Interviewer: The target is sulfurtransferase TusE from Yersinia pestis: MLEFEGRIIDTDAQGYLKNSTDWSEALAPVLAEQEGITLTEPHWEVVRFVRAFYQEFNTSPAIRMLVKAMAQKYGEEKGNSRYLYRLFPKGPAKQATKIAGLPKPVKCI

The starting antibody Fv is: VH: QVQLVQSGAEVKKPGASVKVSCKAFGYTFALYVLHWVRQAPGQGLEWVGWIFADFDLERYAQKFQGRVTMTRDTSISTAYMELSRLRSDDTAVYYCARAAAQFFDGRIAYWGQGTMVTVSS VL: DIQMTQSPSSVSASVGDRVTIACQASQSITDRLNWYQQRPGKAPQLLIYKASSLQSGVPSRFSGSGSGTDFTLTINSLQPEDFATYYCQQSYQAFYTFGGGTKLEIK

Predicted structure:
Amino acid sequence: MLEFEGRIIDTDAQGYLKNSTDWSEALAPVLAEQEGITLTEPHWEVVRFVRAFYQEFNTSPAIRMLVKAMAQKYGEEKGNSRYLYRLFPKGPAKQATKIAGLPKPVKCI
Amino acid sequence: QVQLVQSGAEVKKPGASVKVSCKAFGYTFALYVLHWVRQAPGQGLEWVGWIFADFDLERYAQKFQGRVTMTRDTSISTAYMELSRLRSDDTAVYYCARAAAQFFDGRIAYWGQGTMVTVSS
Amino acid sequence: DIQMTQSPSSVSASVGDRVTIACQASQSITDRLNWYQQRPGKAPQLLIYKASSLQSGVPSRFSGSGSGTDFTLTINSLQPEDFATYYCQQSYQAFYTFGGGTKLEIK
Repeated sequence: MLEFEGRIIDTDAQGYLKNSTDWSEALAPVLAEQEGITLTEPHWEVVRFVRAFYQEFNTSPAIRMLVKAMAQKYGEEKGNSRYLYRLFPKGPAKQATKIAGLPKPVKCI
Repeated sequence: QVQLVQSGAEVKKPGASVKVSCKAFGYTFALYVLHWVRQAPGQGLEWVGWIFADFDLERYAQKFQGRVTMTRDTSISTAYMELSRLRSDDTAVYYCARAAAQFFDGRIAYWGQGTMVTVSS
Repeated sequence: DIQMTQSPSSVSASVGDRVTIACQASQSITDRLNWYQQRPGKAPQLLIYKASSLQSGVPSRFSGSGSGTDFTLTINSLQPEDFATYYCQQSYQAFYTFGGGTKLEIK
């Protein structure tokens, strides 16, 4: 459970939104703060990328998908593990997806 | 230049399965989404699903869940669509078609010639 | 699933006429709407993407407009090769859907 603008936002035990329609760009910094992250423009770029990926493919990207898709879209300087882990130290796929208000990636392993 | 070449026409009985192939030329097969779209005689276009070989992803329209399987063999740049438990209303031309771009586009730009599948008793 | 409703289902027109075809989505799809032309016995061909952008090689007599739920395809000064069936398709969500089609026939 998360309080936002006087409302209770449903989350699971790991902090993922239960209802993706509760997400807004105003909510994203609050979700990021719970992950120990202050959103910068590079973080926003990845968060918005993950949301666009979900809209197109109806799935949250696992780390290998995220790296590959970022490399295809923005080049290898942004589509690599080192860059993404610098932005999302506890796991780019999991953290970016959570902050984007999307379901956790299907493949856990 | 991009080209998609599909397998030949098929005639099947109700309850059977059909597997249509789509061989790709002129591009890196794994990097683009490949759609399957069907059209019954005299009817409109119906999206069946897509496959994205690079990410091992596929998605099917709700109507086809449980009856359709989309696979690929990247070594020969070929995609497959298998439809099981055929009924007469599955009679249609089945198209494979490549996305125009790799991401965030939704354009279905390069179409195969179509494969007629006829289901009759 | 997002339902796409086209109207009319058919239209008769003469060479040189202006024709407008409508497409309505059951929910907002922003500008994520494509138009296809299908000539008899042929595979569909992309005409318009993102509601109003012409695909490469498409004549300028074709134009698209709209956003949200209501979209139109306009063909100015019809040519003999324009007699075909036209489909809209939403590209907003991964489970893509087509409209029922509009058959454009020669008068």

Designer: Every structure and binding effect here is a computed estimate that only experiments could confirm.

Interviewer: Numbering each chain sequentially, if we make heavy-chain F52K, do we lose affinity?

Designer: No, we are predicted to gain it, and this becomes the baseline. In CDR-H2, lysine rests against target F57 as phenylalanine did. Heavy-chain F55 now also reaches that ring, and heavy-chain D54 trades its salt bridge with target K68 for a backbone hydrogen bond, adding a hydrogen bond to target Q72. Heavy-chain F104 loses target K73. The flexible lysine may let the loop settle better.

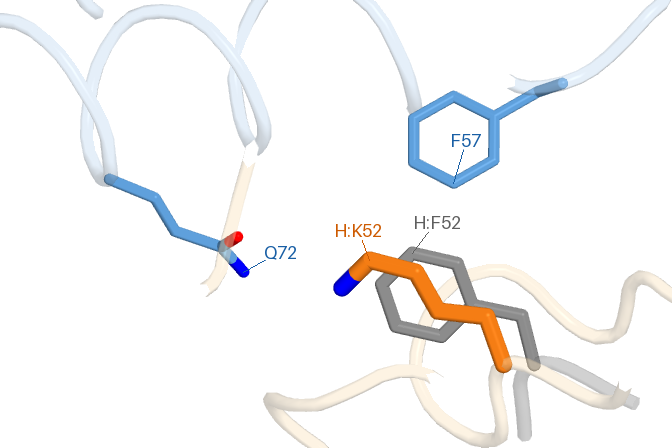
Heavy-chain F52K is shown beside target F57 and Q72, with the old side chain gray, the new one orange and target residues blue. Each close-up shows one of several predicted models, with close polar atoms joined by dashes; the discussion ignores those that don't recur across predictions.

Interviewer: Would heavy-chain F103H be preferred over the baseline for engaging the target?

Designer: No, the baseline is predicted to bind far better. This CDR-H3 phenylalanine lies against target F57, A69 and Q72. Histidine is more polar and probably suits that partly hydrophobic patch poorly, though the variant cannot be placed reliably enough to show its contacts.

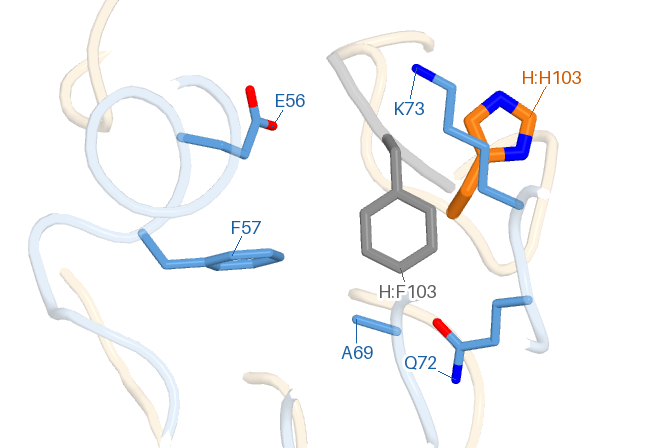
Heavy-chain F103H is shown with target E56, F57, A69, Q72 and K73.

Interviewer: Summarise the binding consequence of heavy-chain W50Y.

Designer: Predicted binding is essentially unaltered, so tryptophan stays. Either ring at this CDR-H2 position meets target F57, and tyrosine adds a hydrogen bond to its backbone. Heavy-chain K52 gains a hydrogen bond to target Q72, and heavy-chain D56 forms salt bridges with target R64 and K107. These bring no clear advantage, perhaps because polar groups must shed water to pair up.

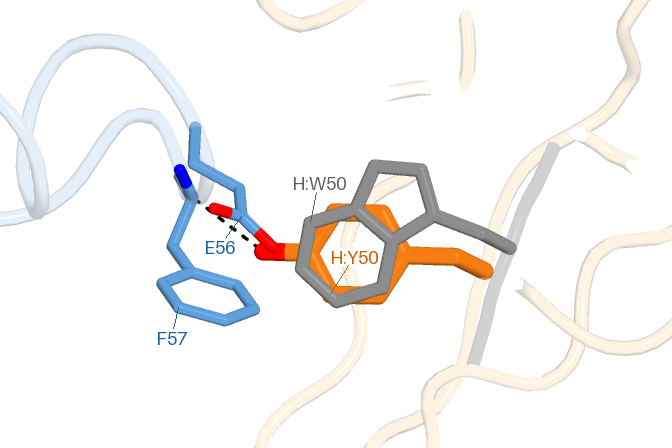
Heavy-chain W50Y is shown with target E56 and F57.

Interviewer: Is the variant with heavy-chain W50L and K52Y worse at binding than the baseline?

Designer: Yes, it is predicted to be far worse. Both baseline residues press against target F57, while the variant has no dependable bound arrangement. Shrinking one side chain and adding a ring at the other may spoil that fit, but neither substitution can be blamed alone.

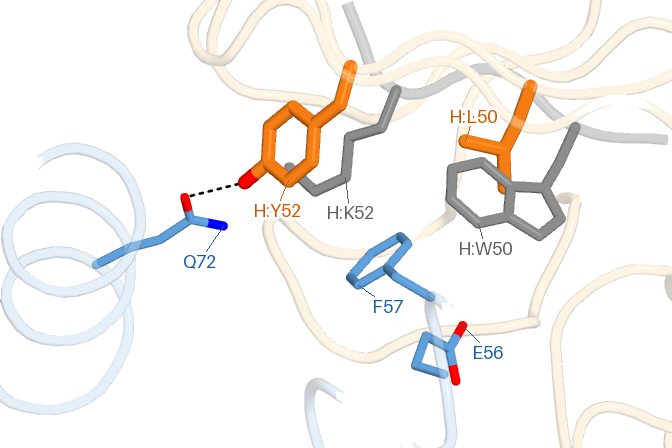
Heavy-chain W50L and K52Y are shown with target E56, F57 and Q72.

Interviewer: If we make heavy-chain Q102S, do we lose affinity?

Designer: No, modelled affinity is kept, and the baseline stands. This CDR-H3 glutamine only grazes target E56, F57 and Q72, and serine just brushes E56, so there seems little to lose by shortening it.

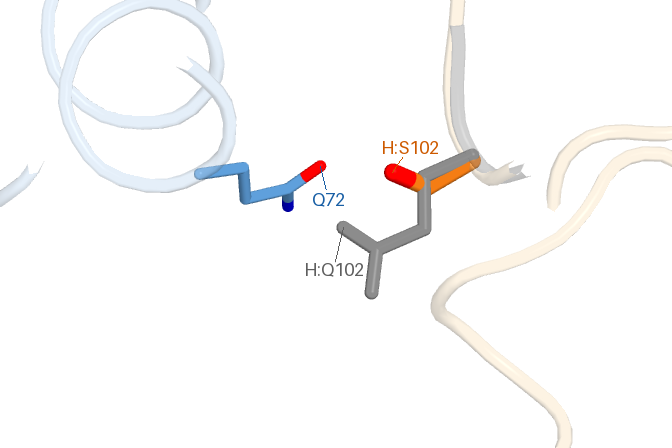
Heavy-chain Q102S is shown with target Q72.

Interviewer: Would heavy-chain K52S be preferred over the baseline?

Designer: No, the baseline is expected to bind far better. Lysine's long carbon chain lies against target F57, and serine may be too short to replace it. That is an inference, since the variant's position on the target is uncertain.

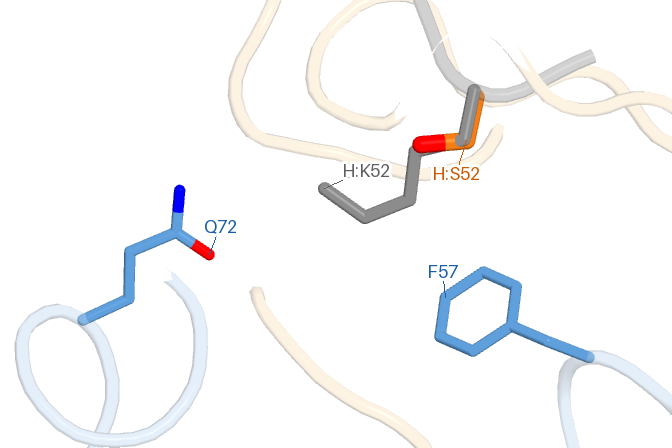
Heavy-chain K52S is shown with target F57 and Q72.

Interviewer: Summarise what heavy-chain K52Y and D54L together do to binding.

Designer: Computed binding is greatly reduced, with no trustworthy structure for the complex. The step replaces the lysine touching target F57 and the aspartate hydrogen-bonded to target K68 and Q72. Leucine's side chain cannot form hydrogen bonds, and tyrosine may crowd the loop. Both pairs containing heavy-chain K52Y fare badly, but neither isolates it.

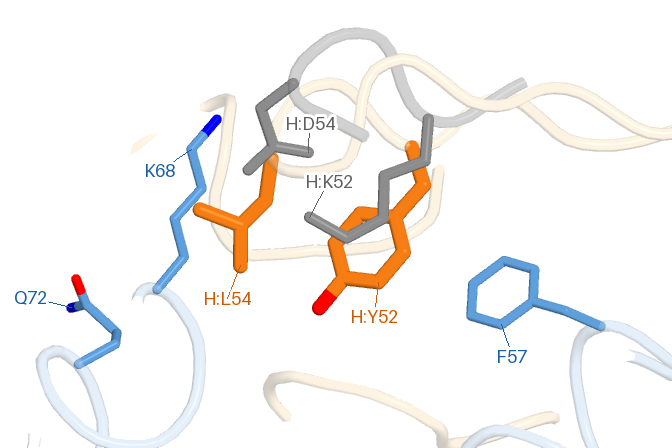
Heavy-chain K52Y and D54L are shown with target F57, K68 and Q72.

Interviewer: Is the variant with heavy-chain L31K and light-chain Q93N worse at binding than the baseline?

Designer: No, it is predicted to be better, and both substitutions carry forward. In CDR-H1, lysine skims target Q72 as leucine did. In CDR-L3, asparagine keeps glutamine's faint contact with target Q55 and also brushes E56. Next door, light-chain A94 gains packing against target F57. These small shifts do not clearly explain the gain or reveal which substitution matters.

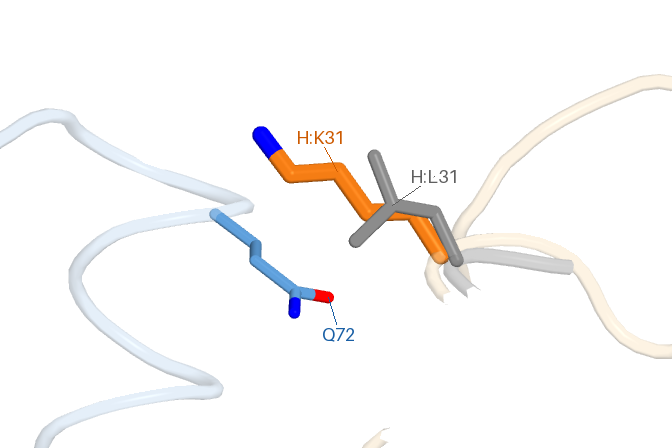
Heavy-chain L31K is shown with target Q72.

Interviewer: If we make heavy-chain R59Y and F103Q, do we lose affinity?

Designer: Yes, predicted affinity falls steeply. The CDR-H2 arginine hydrogen-bonds to the backbone of target F57 and N58, while the phenylalanine contacts target F57, A69, Q72 and K73. The variant's contacts are unresolved. Tyrosine may fail to reproduce those bonds, and glutamine may be too polar for its patch; either or both could be responsible.

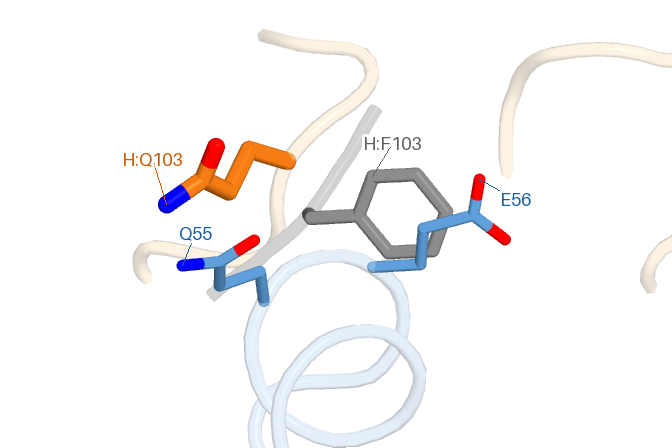
Heavy-chain F103Q is shown with target Q55 and E56, the old binder overlaid on the new pose.

Interviewer: Would heavy-chain F103L be preferred over the baseline?

Designer: Yes, it is predicted to bind better and becomes the baseline. Leucine keeps the contacts with target F57, A69 and Q72, gives up K73 and reaches F49. An aromatic ring is apparently unnecessary. Taken with the histidine result, this suggests that hydrophobic character matters here and that a branched shape fits better.

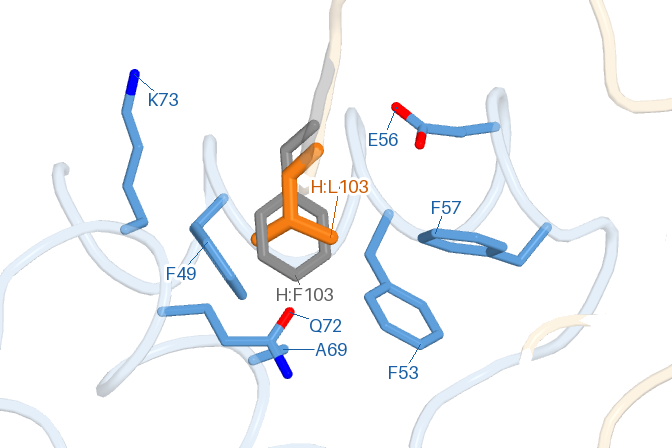
Heavy-chain F103L is shown with target F49, F53, E56, F57, A69, Q72 and K73.

Interviewer: Summarise the binding consequence of heavy-chain Q102N.

Designer: Modelled binding is about the same, so glutamine stays. In this baseline it rests against target Q72, which the shorter asparagine scarcely reaches, while heavy-chain L57 picks up target C108. As with serine, the position appears tolerant of a smaller polar residue.

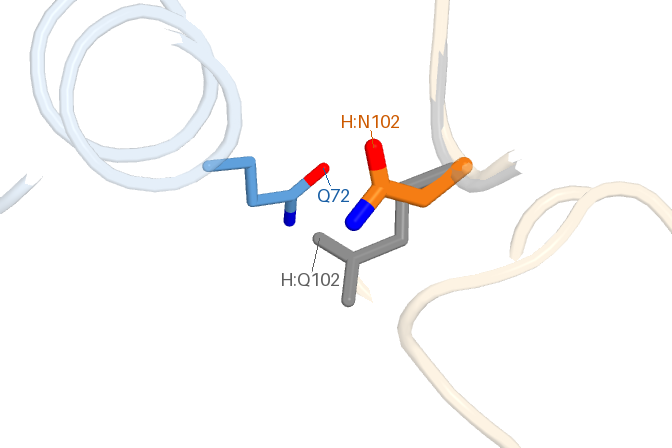
Heavy-chain Q102N is shown with target Q72.

Interviewer: Is heavy-chain K52Q worse at binding than the baseline?

Designer: No, it is predicted to be roughly equivalent, and lysine is retained. Lysine packs against target F57 and hydrogen-bonds to Q72, whereas glutamine only grazes both. Heavy-chain V33 gains target F57, heavy-chain F55 and L103 lose target Q72, and heavy-chain L57 loses target M65. The contacts do not explain the tie, but given the serine result, length and flexibility may matter more than charge.

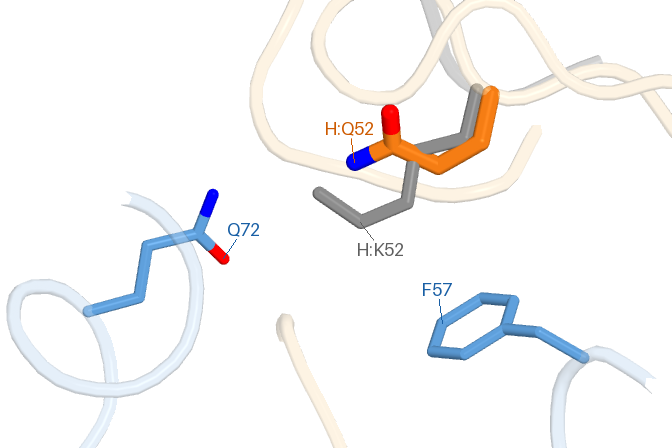
Heavy-chain K52Q is shown with target F57 and Q72.

Interviewer: If we make heavy-chain D54E, do we lose affinity?

Designer: No, computed affinity holds, and the baseline is unchanged. Glutamate preserves the hydrogen bond to target Q72 and packs against target K68 in place of the backbone hydrogen bond. Heavy-chain K52 and F55 lose their contacts with target Q72, while heavy-chain F104 gains target K73. The exchanges around the longer acid seem to cancel.

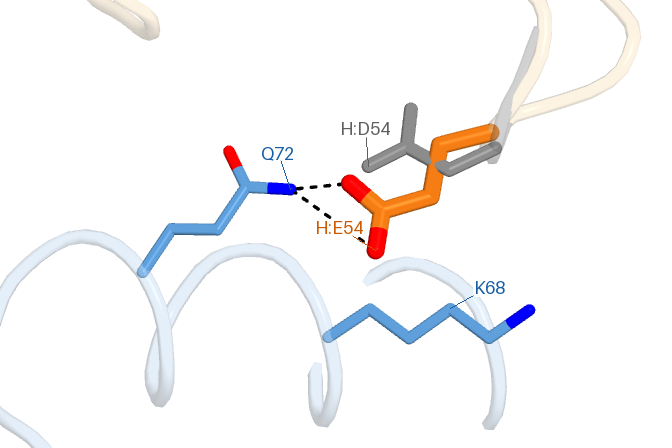
Heavy-chain D54E is shown with target K68 and Q72.

Interviewer: Would heavy-chain R59L be preferred over the baseline?

Designer: No, the baseline is predicted to bind far better. Arginine leans on target N58 and hydrogen-bonds to the backbone there and at F57. Leucine's side chain cannot donate those bonds, which plausibly explains the loss, although the variant's placement is too uncertain to confirm it.

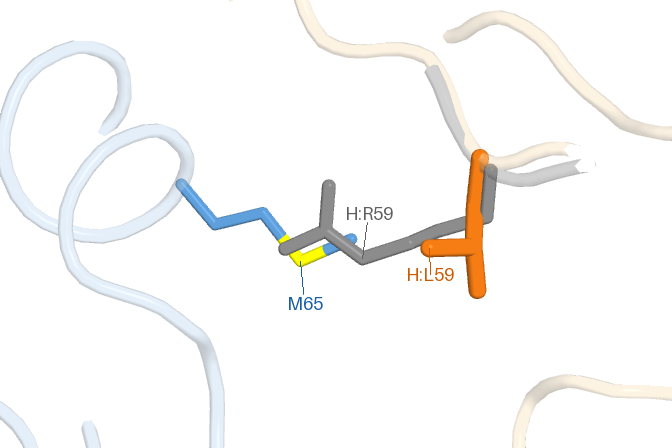
Heavy-chain R59L is shown with target M65, the old binder overlaid on the new pose.

Interviewer: Which design comes out best overall?

Designer: The one carrying heavy-chain L31K, F52K and F103L with light-chain Q93N. It is predicted to bind far better than the start, with a confidently modelled interface. Its sequence is: VH: QVQLVQSGAEVKKPGASVKVSCKAFGYTFAKYVLHWVRQAPGQGLEWVGWIKADFDLERYAQKFQGRVTMTRDTSISTAYMELSRLRSDDTAVYYCARAAAQLFDGRIAYWGQGTMVTVSS VL: DIQMTQSPSSVSASVGDRVTIACQASQSITDRLNWYQQRPGKAPQLLIYKASSLQSGVPSRFSGSGSGTDFTLTINSLQPEDFATYYCQQSYNAFYTFGGGTKLEIK

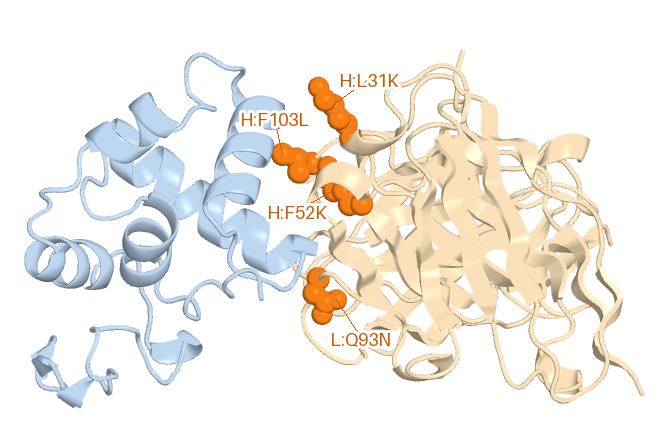
The whole final complex is shown with the target pale blue, the binder pale orange and side chains that differ from the start as orange spheres.

Interviewer: What does this target want from a binder?

Designer: The predictions favor enclosing target F57 with heavy-chain W50, K52, F55, L57 and L103. Heavy-chain F55 and F104 extend that hydrophobic cover over the target helices, including F49, F53 and M65. Hydrogen bonds surround it: heavy-chain R59 to the target backbone at F57 and N58, heavy-chain D54 to target K68 and Q72, and backbone bonds linking heavy-chain F104 with target E56 and light-chain Y92 and A94 with target Q55.

On the heavy chain, they favor tryptophan or tyrosine at 50, a long, flexible polar residue at 52, either acid at 54, arginine at 59 and leucine at 103, while 102 tolerates smaller polar residues. Heavy-chain K31 and light-chain N93 are supported only as a pair. The predictions argue against heavy-chain serine at 52, leucine at 59 and histidine at 103, and against the heavy-chain pairs W50L with K52Y, K52Y with D54L, and R59Y with F103Q.